The target was the plasmid stabilization system protein of Desulforamulus ruminis.

Target sequence: MDENEKHYRVVISQHANGRMWKHFYFLARVSEKAAEQMLNTMLKDIRSLETLPMRNPFYESSYLPENKYRYLLSAQRYRIVYFIEKAESTVYVEDIEDCRQSY

Starting binder sequence: QLYLNFTSENARIFFIYSLQNLLKAKEDLNNGKKPDPDSAESEIDSLFIAIAYILKKEPSLKMIGEDENGKLYDVTATKDKDGKIDLDIKPKQ

Predicted starting complex, target first:
């Protein structure tokens, strides 16, 4: 019943975790405060996938299957790339990429 | 704070690390190695960064380790009185 109350377990792959900490470290070389703020925002956004993870659009890529991966924009610069395994009530975060947006 | 949420056992976010890379990161930190974010061995460097930054602000860091057979471990990193990193590794379950 009630998809709003369903909580998914969120599993972060070794690759995605490594990319997250690399993004943190590059920013921390300039400002530890900005890096901590980015990390806080990113972790809150990843945690938000515990509920209604199907709300986000499909991630389009020439390298990944269609209609499987989704993405969530975080800290105005990063894409959290994940897929949902409904049978396991689990969200698998597989990448955190830098969008390189100009703004 | 962020680090408490990151290590909370009641959170549904799981950071899973290779147990061998956790042990290597501990050895490197205790030997004074500095991280290289441009390194091709990114998991070890990311563990290095995570342990170093979090233990500056928190007394411990809880992680999940995985051995080469897929077995999971609860891993807790702390600093001893000399500032050296100590890992407490226990089978998960």
């Amino acid at each position: 019943m009630d998809e709003n109350e369903k909580h998914y377990r969120v599993v972060i792959s070794q690759h995605a975790n490594g990319r997250m900490w690399k993004h943190f470290y590059f920013l921390a070389r300039v400002s530890e405060k900005a890096a901590e703020q980015m990390l806080n925002t990113m972790l809150k956004d990843i945690r938000s996938l515990e509920t209604l993870p199907m709300r986000n659009p499909f991630y389009e890529s020439s390298y990944l299957p269609e209609n499987k991966y989704r993405y969530l924009l975080s800290a105005q610069r990063y894409r959290i790339v994940y897929f949902i395994e409904k049978a396991e009530s689990t969200v698998y975060v597989e990448d955190i990429e830098d969008c390189r947006q100009s703004y | 704070q962020l680090y408490l949420n990151f290590t909370s056992e009641n959170a549904r976010i799981f950071f899973i690390y290779s147990l061998q890379n956790l042990l290597k990161a501990k050895e490197d930190l205790n030997n004074g190695k500095k991280p290289d974010p441009d390194s091709a061995e990114s998991e070890i460097d990311s563990l290095f960064i995570a342990i170093a930054y979090i233990l500056k602000k928190e007394p411990s860091l809880k992680m999940i380790g995985e051995d080469e057979n897929g077995k999971l471990y609860d891993v807790t990193a702390t600093k001893d009185k000399d500032g050296k990193i100590d890992l407490d590794i226990k089978p998960k379950q």

Every structure and binding outcome described here was computed, not measured.

Once we changed the binder's asparagine 5 to tryptophan, arginine 12 to histidine and phenylalanine 14 to arginine, the predicted interaction weakened. The mutant could not be placed reliably on the target. In the starting binder, Arg12 and Phe14 had made backbone hydrogen bonds to the target strand carrying Val10 and Ile12. The new side chains may have disturbed that pairing, though no single mutation could be blamed. The starting sequence remained the working design.

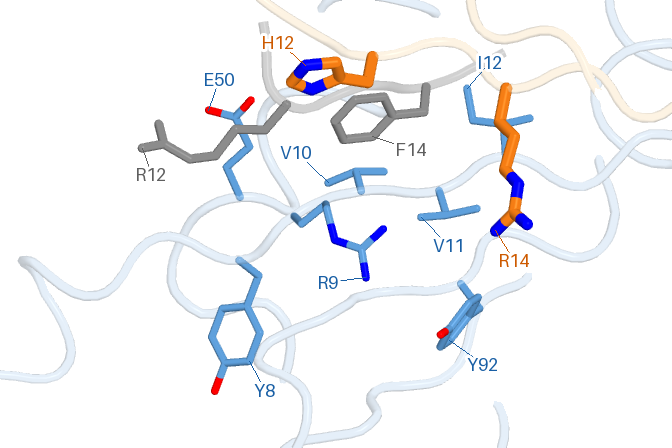
Binder arginine 12 to histidine and phenylalanine 14 to arginine, overlaid on the earlier pose, with old side chains gray, new ones orange, and target residues including Arg9, Val10 and Glu50 blue. The close-ups each come from a single predicted structure, whose polar contacts are dashed; the text goes by what most predictions agree on, which may be fewer bonds.

The next mutant combined phenylalanine 15 to leucine, glutamate 43 to asparagine and tyrosine 53 to asparagine, and its predicted binding was weaker than the working design's. No dependable complex emerged. Binder Phe15 had rested against target Ile12, Asn17, Met20 and Leu43, while binder Tyr53 had met target Phe24 and Glu32. Removing both rings plausibly left two patches poorly covered.

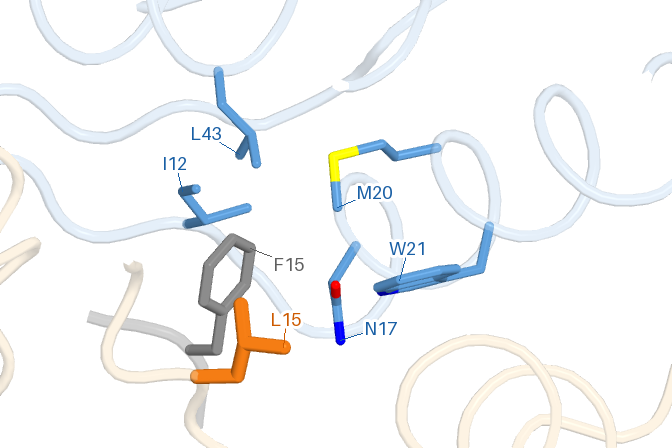
Binder phenylalanine 15 to leucine, overlaid on the earlier pose, among target Ile12, Asn17, Met20, Trp21 and Leu43.

Then came isoleucine 13 to leucine, phenylalanine 14 to isoleucine and isoleucine 49 to phenylalanine. Predicted affinity for the target: greatly improved. Binder Leu13 still touched target Ile46 and Arg47 but exchanged Ile12 for Val10. Binder Ile14 kept the backbone pairing and added target Val11; its side chain, branched at the beta carbon, is a kind that generally suits strands. On a binder helix, Phe49 retained target Phe24 and Tyr25 and reached Ala28 in place of Trp21.

Elsewhere, binder Arg12 gained a salt bridge to target Glu50, and the backbone of binder Pro35 bonded to target Tyr25. Binder Ile16 took over from Glu43 against target Gln14. Better fit along both strand and helix seemed likely, but the credit could not be divided. All three mutations entered the working design.

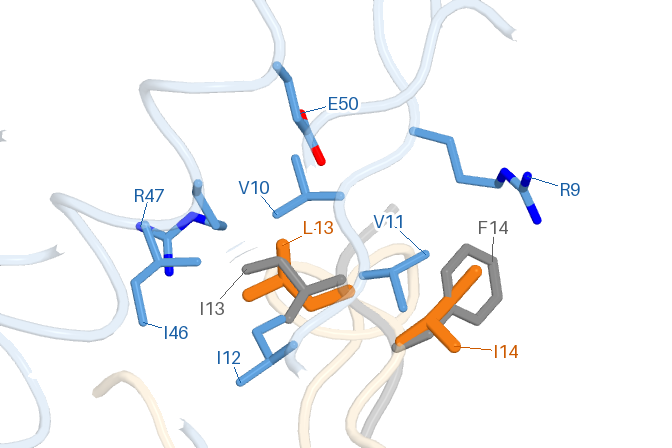
Binder isoleucine 13 to leucine and phenylalanine 14 to isoleucine, beside target Val10, Val11, Ile46 and Arg47.

Once we introduced leucine 13 to aspartate, isoleucine 14 to histidine and tyrosine 17 to lysine, the modelled interaction weakened sharply. The binder's position became uncertain. Its Leu13 had lain against target Val10 and Ile46, where burying a charge would probably be costly. The mutant also gave up binder Tyr17, a hydrogen-bond partner of target Trp21.

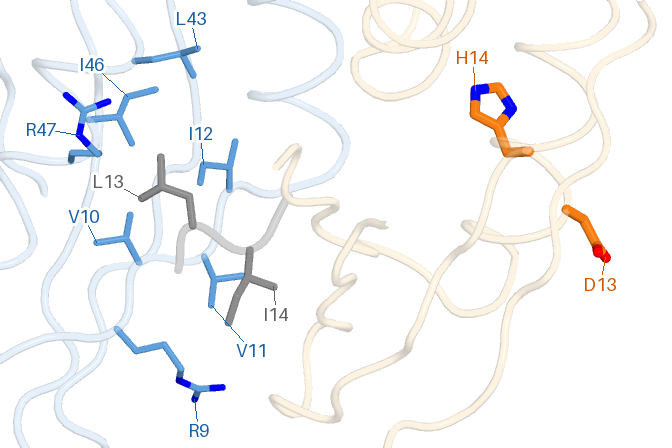
Binder leucine 13 to aspartate and isoleucine 14 to histidine, overlaid on the earlier pose, near target Val10, Ile46 and Arg47.

We next assessed glutamine 1 to leucine, isoleucine 16 to leucine and glutamate 66 to aspartate, and predicted binding was far weaker than the working design's. Binder position 1 made no lasting contact either way. Binder Leu16 kept its backbone bond to target Ile12 and touched Val11, but lost Ser13, Gln14 and Asn17. Binder Asp66, one carbon shorter than glutamate, no longer bonded to target Gln14. New contacts elsewhere apparently did not compensate.

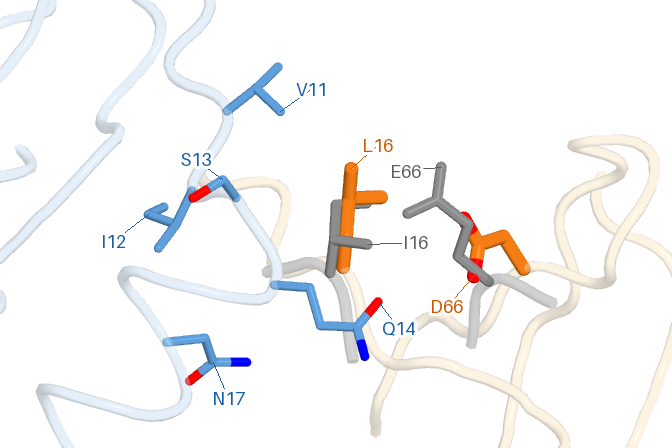
Binder isoleucine 16 to leucine and glutamate 66 to aspartate, with target Val11 through Gln14 and Asn17.

Next were tyrosine 17 to histidine, aspartate 36 to histidine and glutamate 43 to tyrosine. Computed affinity: much worse. Binder His17 hydrogen-bonded to target Asn17, whereas the longer tyrosine had reached Trp21, and binder His36 lost a marginal contact with target Tyr25. Although binder Tyr43 settled against target Gln14 and Gly18, binder Ile16 no longer leaned on that glutamine, and the salt bridge to target Glu50 disappeared. The losses seemed to outweigh the gains.

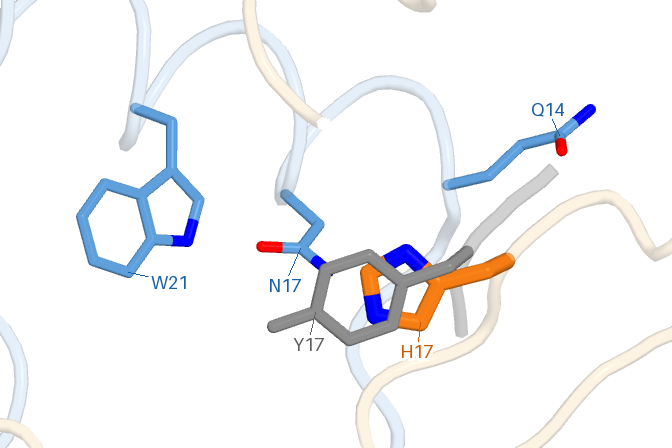
Binder tyrosine 17 to histidine, with target Gln14, Asn17 and Trp21.

With leucine 13 to phenylalanine, isoleucine 14 to tyrosine and isoleucine 16 to methionine in place, the predicted interaction weakened greatly. No trustworthy arrangement was found. All three positions lay on the binder strand that had paired with the target, so bulkier rings and a more flexible methionine may have spoiled a close fit.

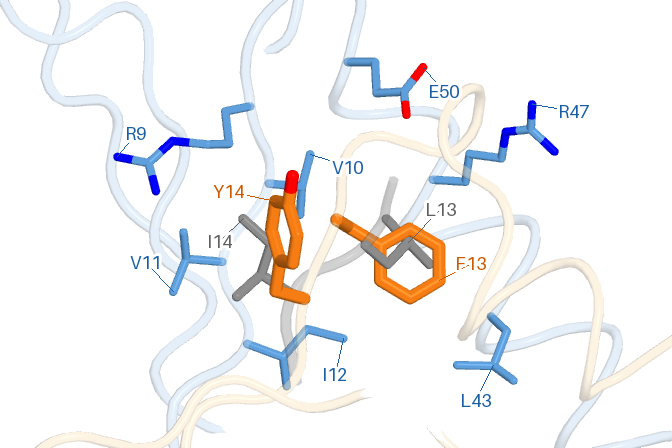
Binder leucine 13 to phenylalanine and isoleucine 14 to tyrosine, near target Arg9 through Ile12, Leu43 and Arg47.

The following mutant carried only phenylalanine 48 to methionine, and its predicted binding was stronger than the working design's. Neither side chain at this helix position touched the target consistently. Nearby, the backbone of binder Glu41 gained a hydrogen bond to target Lys22, and binder Ser46 replaced Pro37 against target Tyr25. The benefit was presumably indirect, perhaps through a small adjustment of the helix and its preceding loop. Met48 joined the working design.

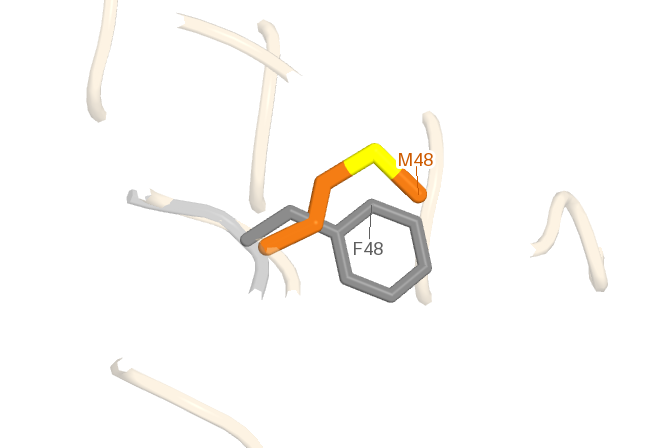
Binder phenylalanine 48 to methionine, with no target residue near enough to show.

We moved on to asparagine 30 to aspartate, alanine 50 to valine and aspartate 86 to lysine. Predicted affinity: greatly worsened. Binder Val50 touched target Trp21 as alanine had, and the other two positions stayed off the interface. Only the bond from binder Glu41 to target Lys22 was lost, so the contacts did little to explain so large a drop.

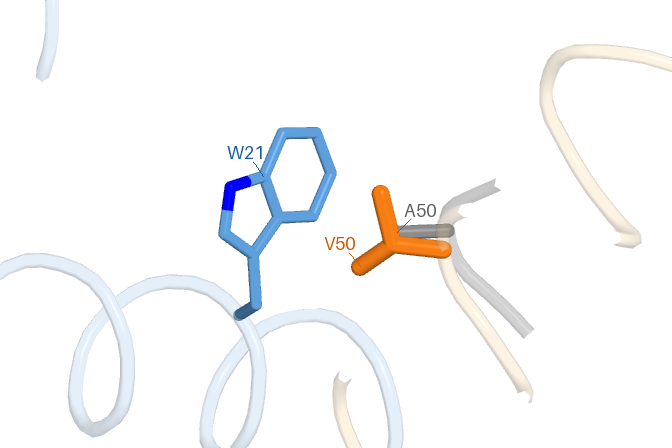
Binder alanine 50 to valine, beside target Trp21.

Once we made phenylalanine 6 to isoleucine, isoleucine 14 to phenylalanine and methionine 63 to phenylalanine, the computed interaction became much weaker. The mutant had no clear placement. Binder Phe6 had spanned target Trp21 and Leu43, which a smaller side chain might not manage, while binder Met63 had lacked a regular target partner. Phe14 had been compatible with a complex in the starting binder, so that reversion alone was a doubtful explanation.

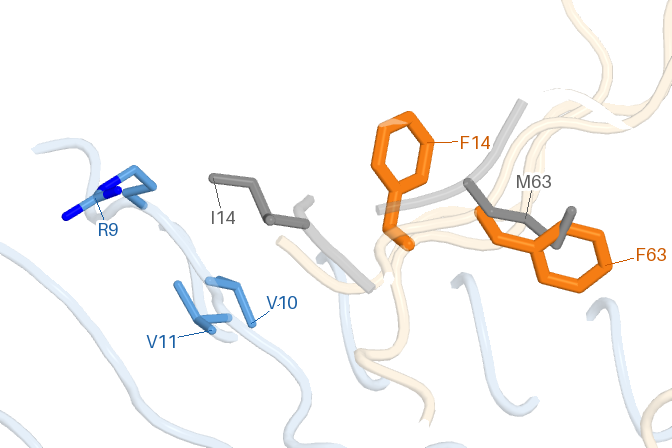
Binder isoleucine 14 to phenylalanine and methionine 63 to phenylalanine, overlaid on the earlier pose, with target Arg9, Val10 and Val11.

For the mutant with asparagine 10 to lysine, alanine 40 to tyrosine and aspartate 45 to leucine, predicted binding fell far below the working design's. The original residues had only grazed the target, at Arg47 and around Tyr25, yet no reliable complex remained. Tyrosine might have crowded the binder loop, but those faint contacts offered no firm explanation.

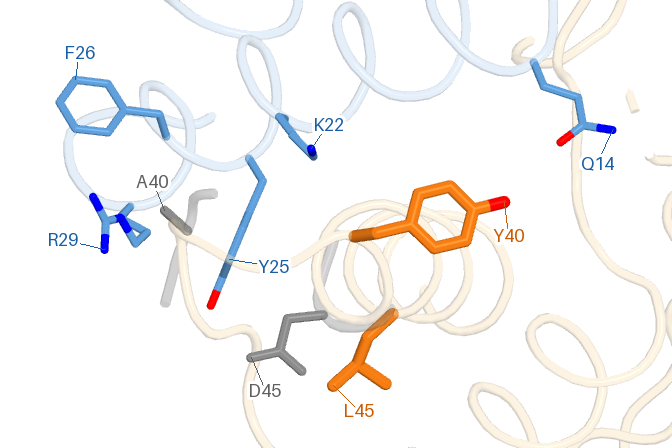
Binder alanine 40 to tyrosine and aspartate 45 to leucine, overlaid on the earlier pose, near target Lys22, Tyr25 and Phe26.

Asparagine 21 to aspartate came next, on its own. Modelled affinity: worsened. This binder helix position had no persistent target contact before or after. However, binder Glu41 lost target Lys22 and binder Ser46 lost target Tyr25, the same contacts that had arrived with Met48. The added charge may have unsettled that region indirectly.

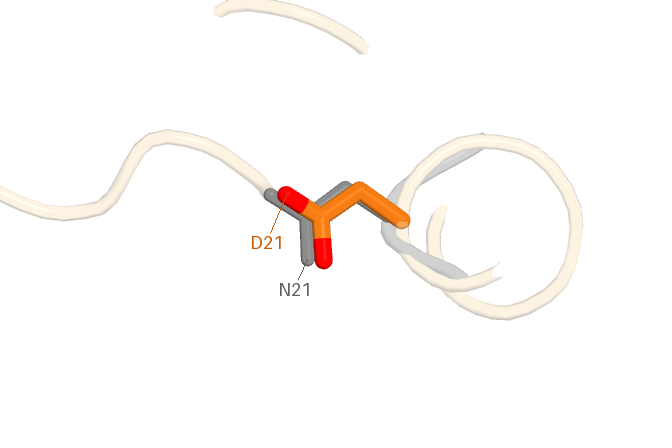
Binder asparagine 21 to aspartate, with no target residue close enough to draw.

After phenylalanine 6 to isoleucine, leucine 13 to isoleucine and alanine 40 to proline were introduced, the predicted interaction weakened severely. Binder Ile6 held target Leu43 but not Trp21, and binder Ile13 held target Arg47 but neither Val10 nor Ile46. Binder Pro40 merely brushed target Lys22. Thinner hydrophobic packing at two sites was a likely contributor.

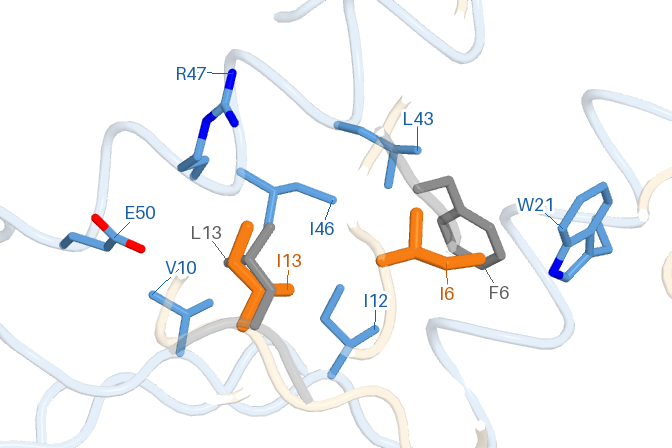
Binder leucine 13 to isoleucine and phenylalanine 6 to isoleucine, with target Val10, Trp21, Leu43, Ile46 and Arg47.

Another mutant carried leucine 13 to glutamine, isoleucine 14 to aspartate and isoleucine 16 to methionine, and its expected binding was far weaker than the working design's. Its docking was unresolved. Binder Leu13 and Ile14 had covered target Val10 and Val11, and polar replacements probably suited those valines poorly. Aspartate is also generally unfavorable in strands.

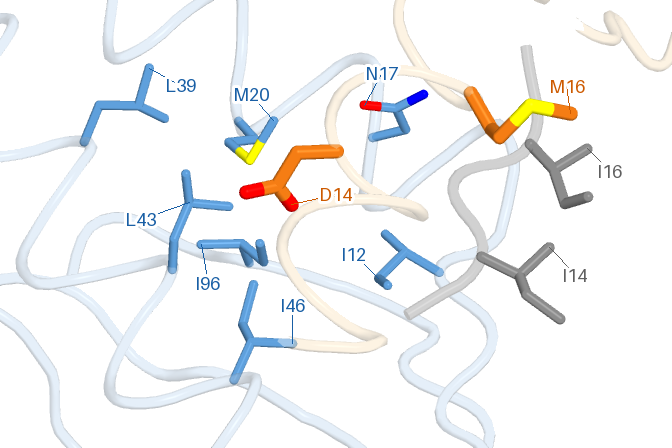
Binder isoleucine 14 to aspartate and isoleucine 16 to methionine, overlaid on the earlier pose, with target Ile12, Asn17, Met20 and Leu43.

Then we had leucine 13 to proline, glutamate 41 to phenylalanine and glutamate 43 to leucine. Predicted affinity: much worse. The binder shifted, with its Phe41 meeting target Gly18, Trp21 and Lys22, and its Leu43 meeting target Gln14. But binder Pro13 scarcely reached target Arg47, and binder Arg12 lost its backbone bond to target Val10. Proline constrains the backbone and lacks an amide hydrogen, so it plausibly distorted the strand.

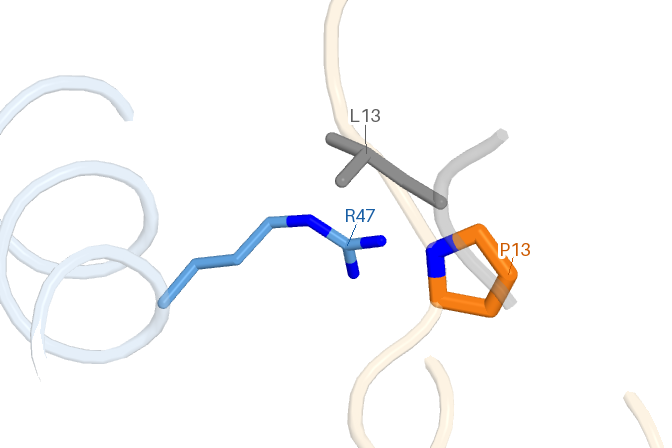
Binder leucine 13 to proline near target Arg47, with the old binder overlaid on the new pose.

Once isoleucine 14 to serine, serine 18 to alanine and alanine 40 to methionine went in, the modelled interaction weakened greatly. No convincing complex formed. Of the replaced binder residues, only Ile14 had made substantial contact, lying against target Arg9 and Val11. A small, polar serine might have supported that region less well, though its effect was not isolated.

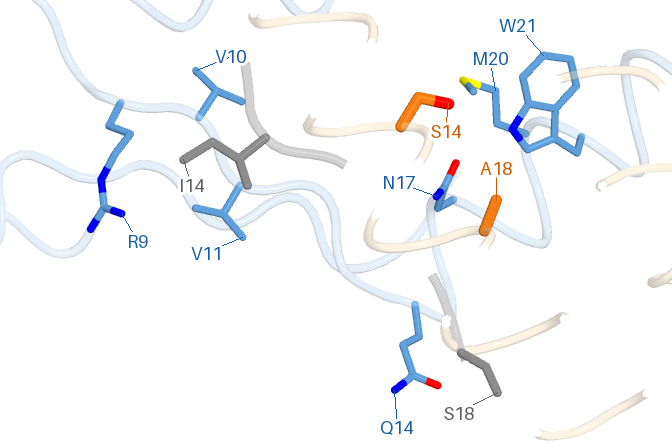
Binder isoleucine 14 to serine and serine 18 to alanine, overlaid on the earlier pose, near target Arg9, Val11, Gln14 and Asn17.

We assessed isoleucine 16 to glycine alone, and predicted binding was far weaker than the working design's. This one mutation left the binder without a credible placement. Its Ile16 had lain along target Val11 through Gln14, with backbone bonds to target Ile12 and Asn17. Glycine can make such bonds too, which suggested that the side chain's packing, its restraint of the strand, or both were needed.

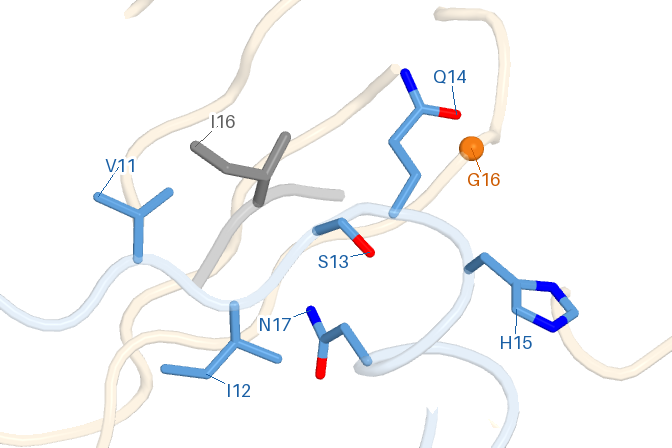
Binder isoleucine 16 to glycine, overlaid on the earlier pose, with target Val11 through His15 and Asn17.

Next came alanine 11 to glycine. Computed affinity: greatly worsened. In the loop before the binder strand, Ala11 had only skimmed target Arg9. With glycine, the binder moved, that position brushed target Arg47 instead, and binder Ile16 lost its packing against target Ile12 and Ser13 and its bond to Asn17. A looser loop may have let the strand slip.

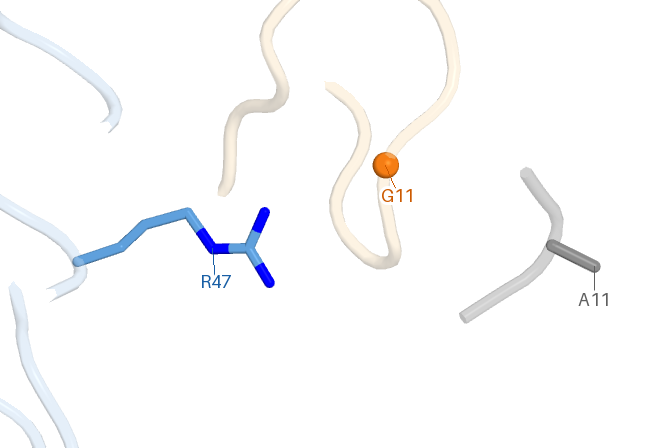
Binder alanine 11 to glycine near target Arg47, with the old binder overlaid on the new pose.

The best design overall therefore carried isoleucine 13 to leucine, phenylalanine 14 to isoleucine, phenylalanine 48 to methionine and isoleucine 49 to phenylalanine. It was predicted to bind far better than the starting binder, with a confidently modelled interface.

Final binder sequence: QLYLNFTSENARLIFIYSLQNLLKAKEDLNNGKKPDPDSAESEIDSLMFAIAYILKKEPSLKMIGEDENGKLYDVTATKDKDGKIDLDIKPKQ

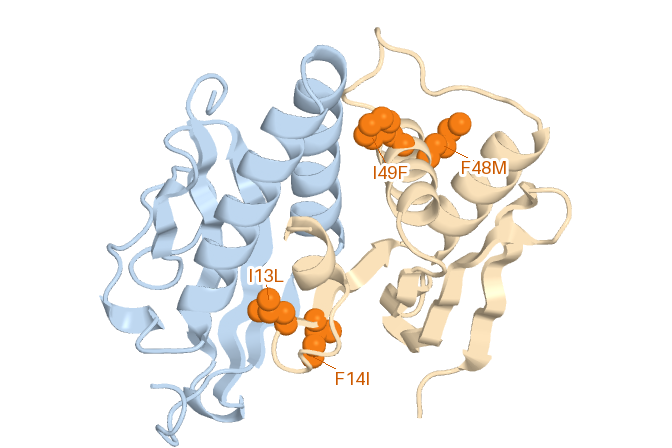
The whole final complex, with the target pale blue, the binder pale orange, and side chains that differ from the start as orange spheres.

So what did this target want? The predictions favored a binder strand paired, backbone to backbone, with target Val10 and Ile12. On that strand they preferred leucine at 13, facing target Val10, Ile46 and Arg47, and beta-branched isoleucines at 14 and 16, with the clearest evidence at 16. Binder Arg12 supplied a positive charge for target Glu50, binder Phe15 a ring for target Met20 and Leu43, and binder Tyr17 a hydrogen bond for target Trp21.

The favored design also covered the target's helical surface with nonpolar groups: binder Phe6, Ala50 and Ile54 around target Trp21, and the rings of binder Phe49 and Tyr53 against target Phe24. Polar links ran from binder Lys57 to target Glu36, from binder Glu66 to target Gln14, and from the binder's loop backbone to target Lys22, Tyr25 and Arg29. Most of these were never tested singly.

The predictions disfavored mutants that put polar residues, proline or bulky rings at binder positions 13 and 14, or that shrank the interface aromatics, although those changes always came in combination. Glycine at binder position 11 or 16 was costly by itself. Positions away from the contact surface mattered too, with methionine favored over phenylalanine at binder position 48 and asparagine over aspartate at 21.